Side-chain replacements in a minibinder for acyl-CoA thioester hydrolase

The target is acyl-CoA thioester hydrolase: MQTRWDDNDQYGHINNVTYLSYIDTVITLWQIEQGMDLGGDAGMRFLVVESGCTYHAEARFPDTLHAGIRVGKLGNSSARFEVGLFRNDDETACVEGFFVHVAVDAETRPMRIPEPERSKIEAILAS

The starting minibinder is: MLDPYGGAQYRRLRRIAERDPSVRLVEREIDDPDGNRLRISKLEREEDGRLRIFAFAVILLRRRR

Here is the predicted structure of the unmutated complex.
Amino acid sequence: MQTRWDDNDQYGHINNVTYLSYIDTVITLWQIEQGMDLGGDAGMRFLVVESGCTYHAEARFPDTLHAGIRVGKLGNSSARFEVGLFRNDDETACVEGFFVHVAVDAETRPMRIPEPERSKIEAILAS
Amino acid sequence: MLDPYGGAQYRRLRRIAERDPSVRLVEREIDDPDGNRLRISKLEREEDGRLRIFAFAVILLRRRR
Repeated sequence: MQTRWDDNDQYGHINNVTYLSYIDTVITLWQIEQGMDLGGDAGMRFLVVESGCTYHAEARFPDTLHAGIRVGKLGNSSARFEVGLFRNDDETACVEGFFVHVAVDAETRPMRIPEPERSKIEAILAS
Repeated sequence: MLDPYGGAQYRRLRRIAERDPSVRLVEREIDDPDGNRLRISKLEREEDGRLRIFAFAVILLRRRR
């Protein structure tokens, strides 16, 4: 794990784009582990319509990063995936991010998130 | 601030699986296309004849290049 706080900065940085990339990967891996078809061969795929990332006051990287995922809001065609990044055994996230996904059909029109995808998302819905 | 139900902490996932025989911890490691090593950890439970994943964590095991 790299750190970057040295004034003589001989090390790389982790920036917002890198964190968003990690968060996107966590969501994608969760979807793959659910058996979701990310390529749309089953007539439904997700599009990202919004994303964002917030650094907290301790925005530096520990040696090991852990990511946890939840769904903060589930609509008819949309789901807001939320990811926290935690250092080592910390219980407070050092970085938080989200992606809003919309289910679309083959013509890229919004559609209802079908079963079994809906039930799988509900399993990690925050409430 | 996000509060993922403790799923981000691998040790907590293991404790849950050790204490609840209806829960199974499933893990695997993968390489992403950028050469990062990742560990995926999930908790599964059978509900209504279906296997549900109700907790999920990814551990970045990245090596500096």

All the structures here are computational predictions, and every outcome is calculated from the modelled interface rather than measured.

1. What does Q9S/R11P do where a loop leads into the binder's first helix? This design is predicted to bind better than the start and becomes the baseline, on which further replacements are made. The starting binder cannot be placed reliably on the target, whereas now S9 rests against target F86 and P11 against target D89. A small serine and a rigid proline may help this segment settle, though their contributions cannot be separated.

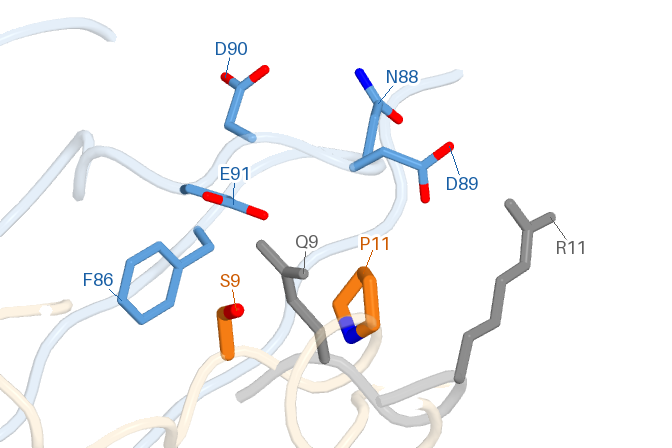
Q9S/R11P near target F86, D89 and E91, with old side chains in gray, new ones in orange and target residues in blue. Dashes in these pictures mark polar contacts in a single prediction; the description keeps to bonds found in a majority of the models.

2. How does F54V, in the binder's third strand, fare? It comes out ahead in the prediction and is kept. Both phenylalanine and valine only graze target A123 and I124, but the binder's neighboring I53 gains a contact with target E33. Valine's branched side chain favors strands, so the benefit may lie in how the strand sits.

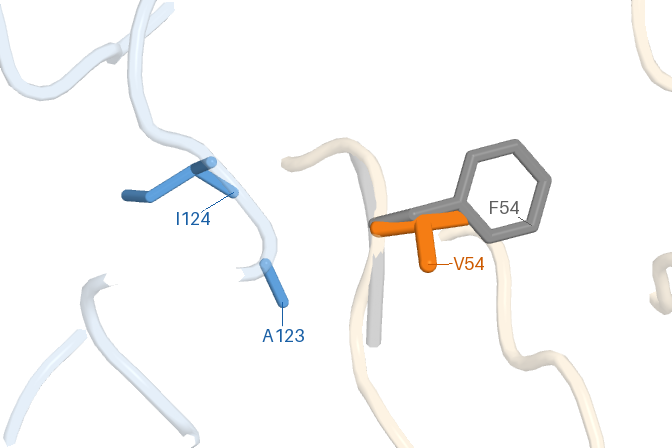
F54V beside target A123 and I124.

3. What happens with F56K, further along that strand? It is predicted to weaken binding greatly, and the baseline stands. Binder F56 nestles among target L29, W30, E33 and I69, and its backbone hydrogen-bonds to that of I69. With lysine, no dependable binding arrangement emerges. A charged side chain probably suits this largely hydrophobic patch poorly, even with a glutamate nearby.

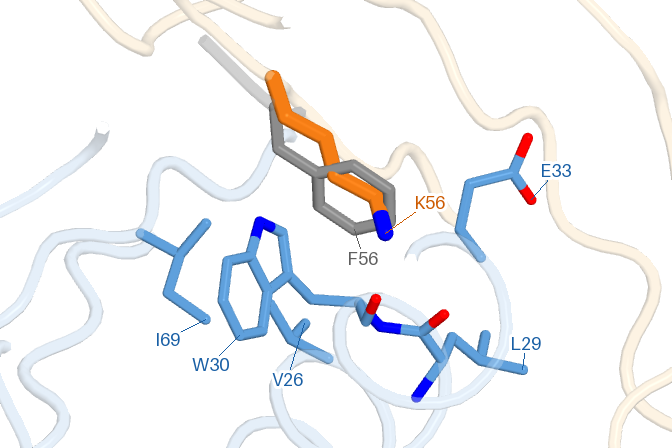
F56K among target V26, L29, W30, E33 and I69.

4. And what about Y5Q/F56Y? This design falls far behind in the prediction and is dropped. In the baseline, binder loop residue Y5 lies against target E82, V83, G84 and E96; after the replacements, the whole binder's placement is uncertain. Losing that ring could be costly, as could adding a hydroxyl to the ring at binder position 56.

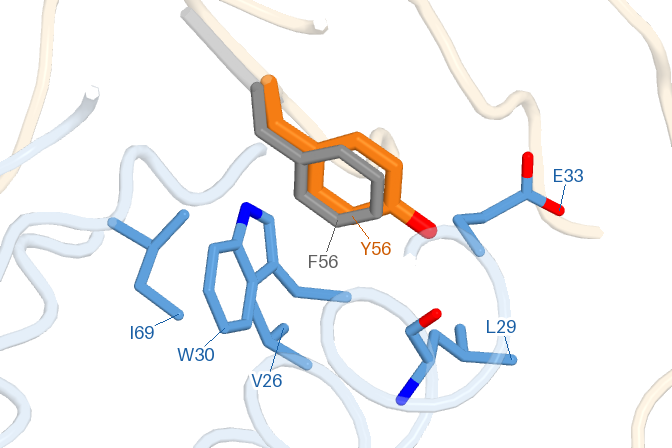
F56Y with target L29, W30, E33 and I69.

5. Where does Y5W/V54Y/V58W/I59P lead? The design is predicted to bind much worse, so none of it is kept. The binder shifts: its position 58 pairs with the backbone of target L65 instead of A67, which now pairs with binder F56. Binder W5 moves onto target R70, binder Y54 meets target W30, E33 and I69, and binder P59 gives up isoleucine's contact with target H66. Added bulk and a strand-disrupting proline plausibly push the strand out of register.

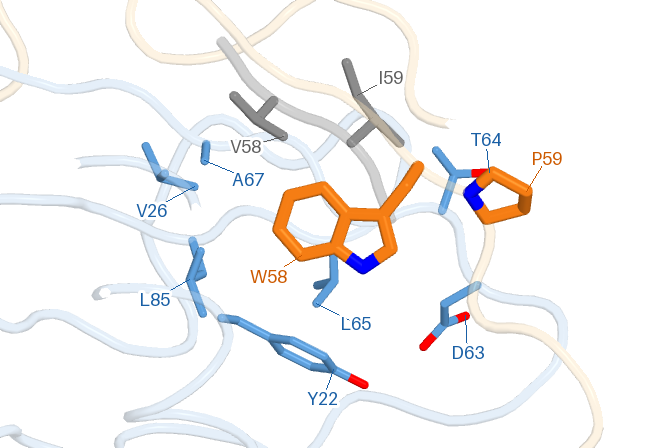
V58W/I59P near target Y22, V26, L65 and A67, with the old binder overlaid on the new pose.

6. What is the effect of I59T on its own? It is expected to enhance affinity and joins the baseline. Like isoleucine, this third-strand threonine leans on target H66, but it also hydrogen-bonds to it, while the backbone bond from binder Y10 to that histidine disappears. Threonine seems to fit because it keeps a branched shape and offers a polar partner.

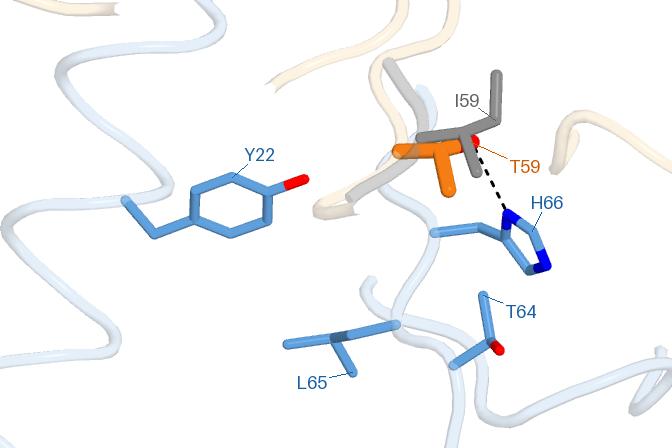
I59T next to target T64, L65 and H66.

7. How do the loop replacements G6A/S22R compare? Predicted binding is about the same, and the baseline is retained. Binder G6 only brushes target I69 and R70, while alanine makes fuller contact with target R70 and I124. Binder position 22 has no lasting contact as either residue. The extra packing brings no evident net benefit.

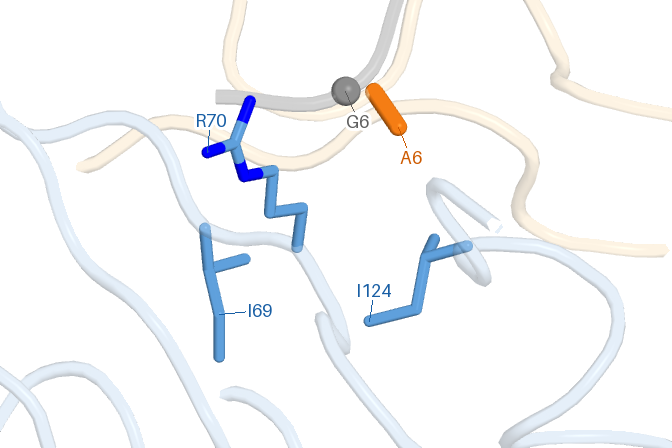
G6A near target I69, R70 and I124.

8. What comes of G6Q/I30V/I53M/L60E? The combination is expected to reduce affinity and is set aside. Binder Q6 adds a hydrogen bond to the backbone of target A123, and binder V30 and M53 keep their predecessors' partners. In the third strand, E60 preserves backbone pairing with target L65 but loses leucine's packing and backbone hydrogen bond with target Y22. A charge at this hydrophobic spot is a reasonable suspect, though it is not tested alone.

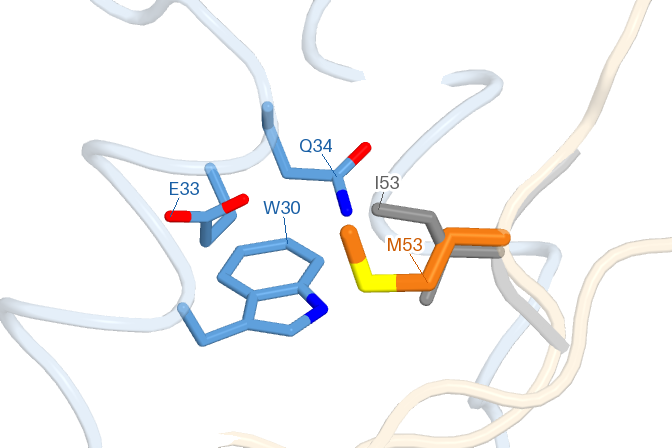
I53M alongside target W30, E33 and Q34.

9. How does the third strand respond to I53Y/F56M? The pair is predicted to weaken binding sharply and is not carried forward. Binder position 53 trades contacts with target E33 and Q34 for a hydrogen bond to target W30 and contact with target I124. Binder M56 still reaches target W30 and E33 but loses L29 and I69, including the backbone bond. Flexible methionine may be a poor substitute for a flat ring, although the tyrosine could share the blame.

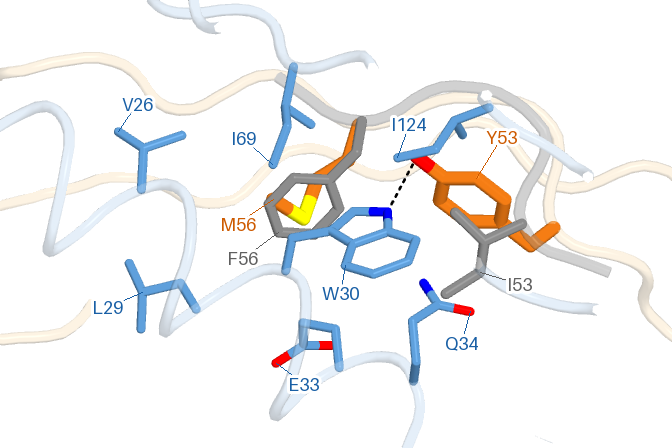
I53Y/F56M amid target L29, W30, E33, I69 and I124.

10. What does L60F do toward the end of that strand? It comes out level in the prediction, so leucine stays. The ring contacts target Y22, V26 and L65 and keeps the backbone pairing with L65, though not the hydrogen bond to Y22. Elsewhere, binder L2 gains target S127 and binder I40 loses target L29. The site appears to accept a larger hydrophobic residue without rewarding it.

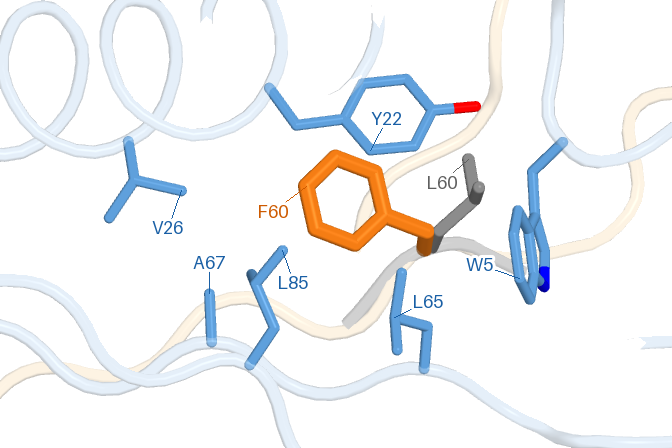
L60F with target Y22, V26, L65 and A67.

11. Does G6R/R52M change the picture? Expected affinity is essentially unchanged, as is the baseline. The binder repositions, with its loop residue R6 just reaching target F86. Its strand residue M52 lies against target S119, where arginine had met target A123. One set of peripheral contacts seems to be exchanged for another of similar value.

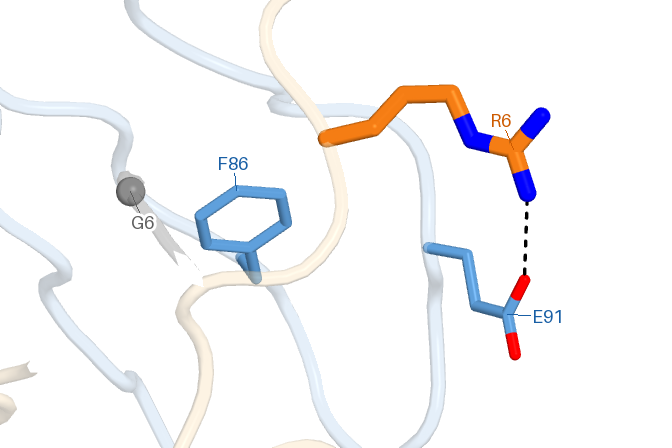
G6R near target F86 and E91, with the old binder superimposed on the new pose.

12. What follows from the alanine replacements D3A/Y10A/R39A/R64A? Together they are predicted to strengthen binding, and all enter the baseline. Binder D3 only skims target R70, whereas A3 tucks against target I124 and L125, hydrophobic neighbors suited to a methyl group. In the binder's helix, A10 retains little of tyrosine's contact with target H66, while binder A39 and A64 have no stable partners. Binder R63 gains target I14, and binder I40 leaves target L29. The packing at A3 may explain the gain, but no replacement is isolated.

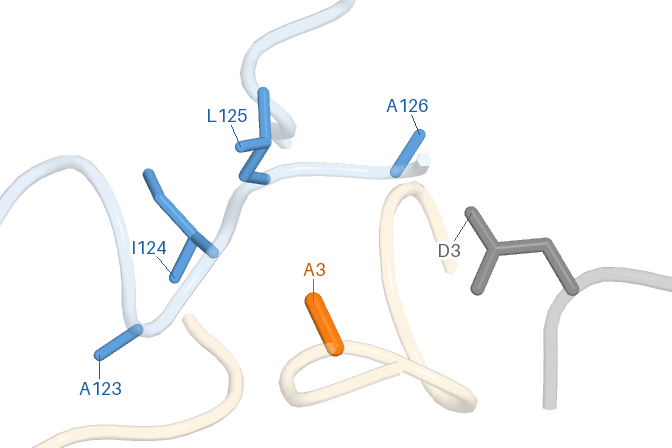
D3A beside target A123, I124 and L125, with the old binder laid over the new pose.

13. How does R28L/L61Y turn out? It comes out behind in the prediction and is discarded. Binder R28, in the first strand, forms a salt bridge with target E33 that leucine cannot make, and binder K42 also stops packing against that glutamate. Binder Y61 makes only glancing contact with target W5, where leucine had no steady partner. Some packing appears elsewhere, but the lost charge pair probably outweighs it.

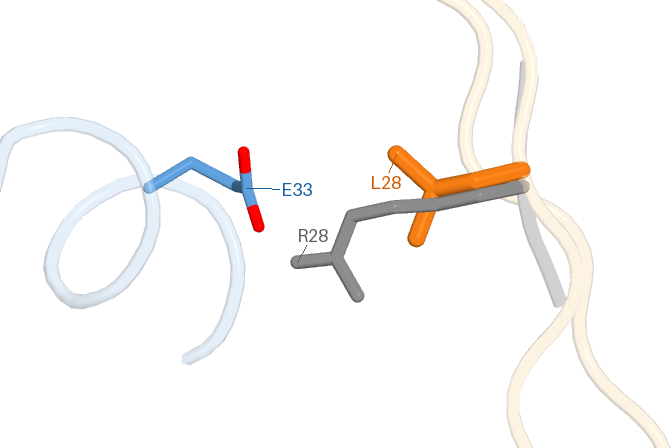
R28L opposite target E33.

14. What is the result of S9T/A57M? This design is predicted to bind far worse, leaving the baseline in place. Binder T9 keeps serine's contact with target H66 but loses target F86. Binder A57 sits lightly over target A67 and G68, while methionine presses on target H66. The binder shifts, and its G7 loses a backbone hydrogen bond to target I69. The larger side chains may crowd the place where loop and strand meet the target.

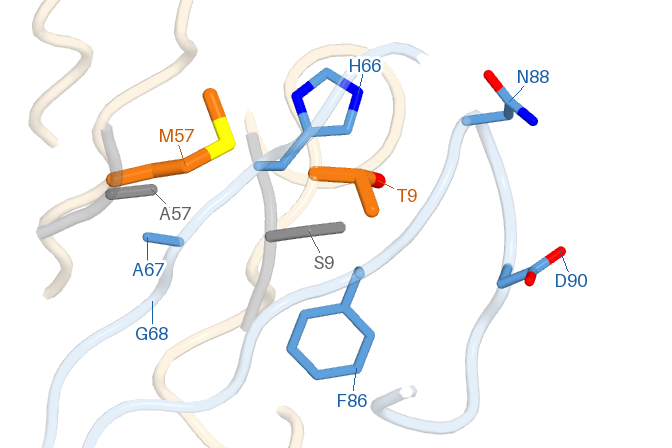
S9T/A57M around target H66, A67, G68 and F86.

15. How does T59N perform? It is expected to reduce affinity substantially, so threonine remains. Asparagine still touches target H66 but makes no hydrogen bond to it, and binder R63 loses target I14. Polarity alone is apparently insufficient: threonine probably has a better geometry for this bond, and asparagine is less at home in a strand.

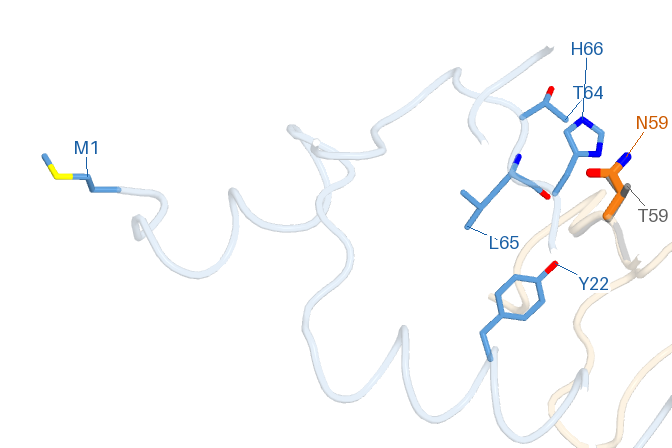
T59N close to target T64, L65 and H66.

16. What does A55F do in the middle of the third strand? The prediction puts it far behind, and alanine is retained. Neither side chain does more than graze target I124, yet binder G7 loses its backbone bond to target I69 and binder K42 its packing on target E33. The local contacts do not explain this; the ring may disturb the binder's own packing.

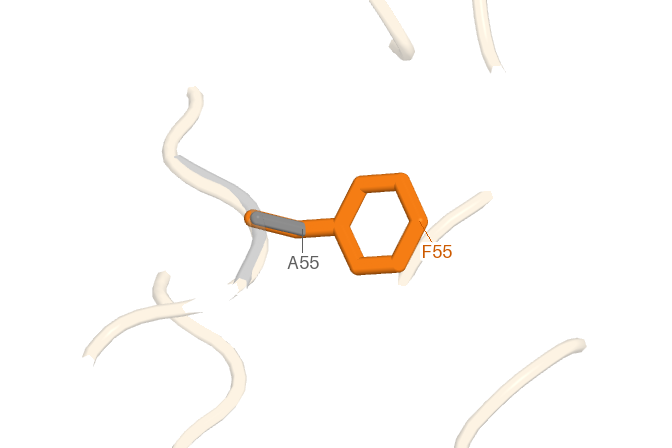
A55F, with no target residue close enough to be drawn.

Design 12 is the best overall and is predicted to bind far better than the start. It carries D3A/Q9S/Y10A/R11P/R39A/F54V/I59T/R64A.

Its sequence is: MLAPYGGASAPRLRRIAERDPSVRLVEREIDDPDGNRLAISKLEREEDGRLRIVAFAVTLLRRAR

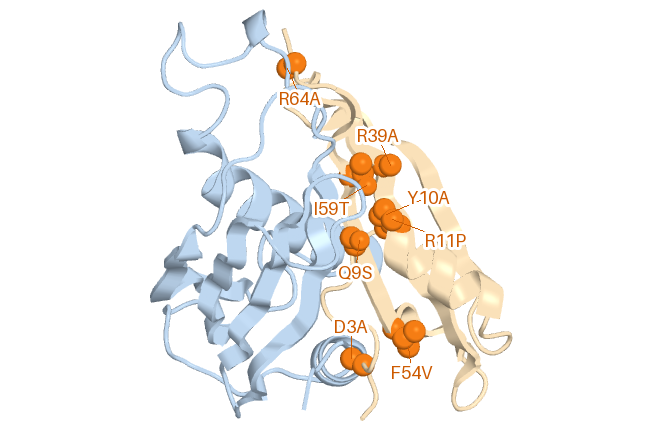
The whole final complex, with the target in pale blue, the binder in pale orange and side chains that differ from the start as orange spheres.

What does this target want from a binder? The predictions favor a strand that pairs with the target's own, with the backbones of binder F56, V58 and L60 bonded to target I69, A67 and L65. Along it, they favor phenylalanine at 56 against target L29 and W30, and threonine at 59 hydrogen-bonding to target H66. Valine at 58 covers target Y22, V26 and L29, and either leucine or phenylalanine serves at 60. Small residues at 54, 55 and 57 go with the better designs.

Around that strand, the favored model pairs binder R28 and K42 with target E33, and binder R15 with target E91. Compact residues near the binder's N-terminus complete the interface: A3 against target I124 and L125, G7 bonded to the backbone of target I69, and S9 and P11 against target H66.

The predictions most clearly disfavor lysine at binder position 56, phenylalanine at 55 and asparagine at 59. Less certainly, because these come in combinations, they argue against other substitutes for F56, bulk at 57 or 58, proline at 59, a negative charge at 60 and giving up the salt bridge from R28.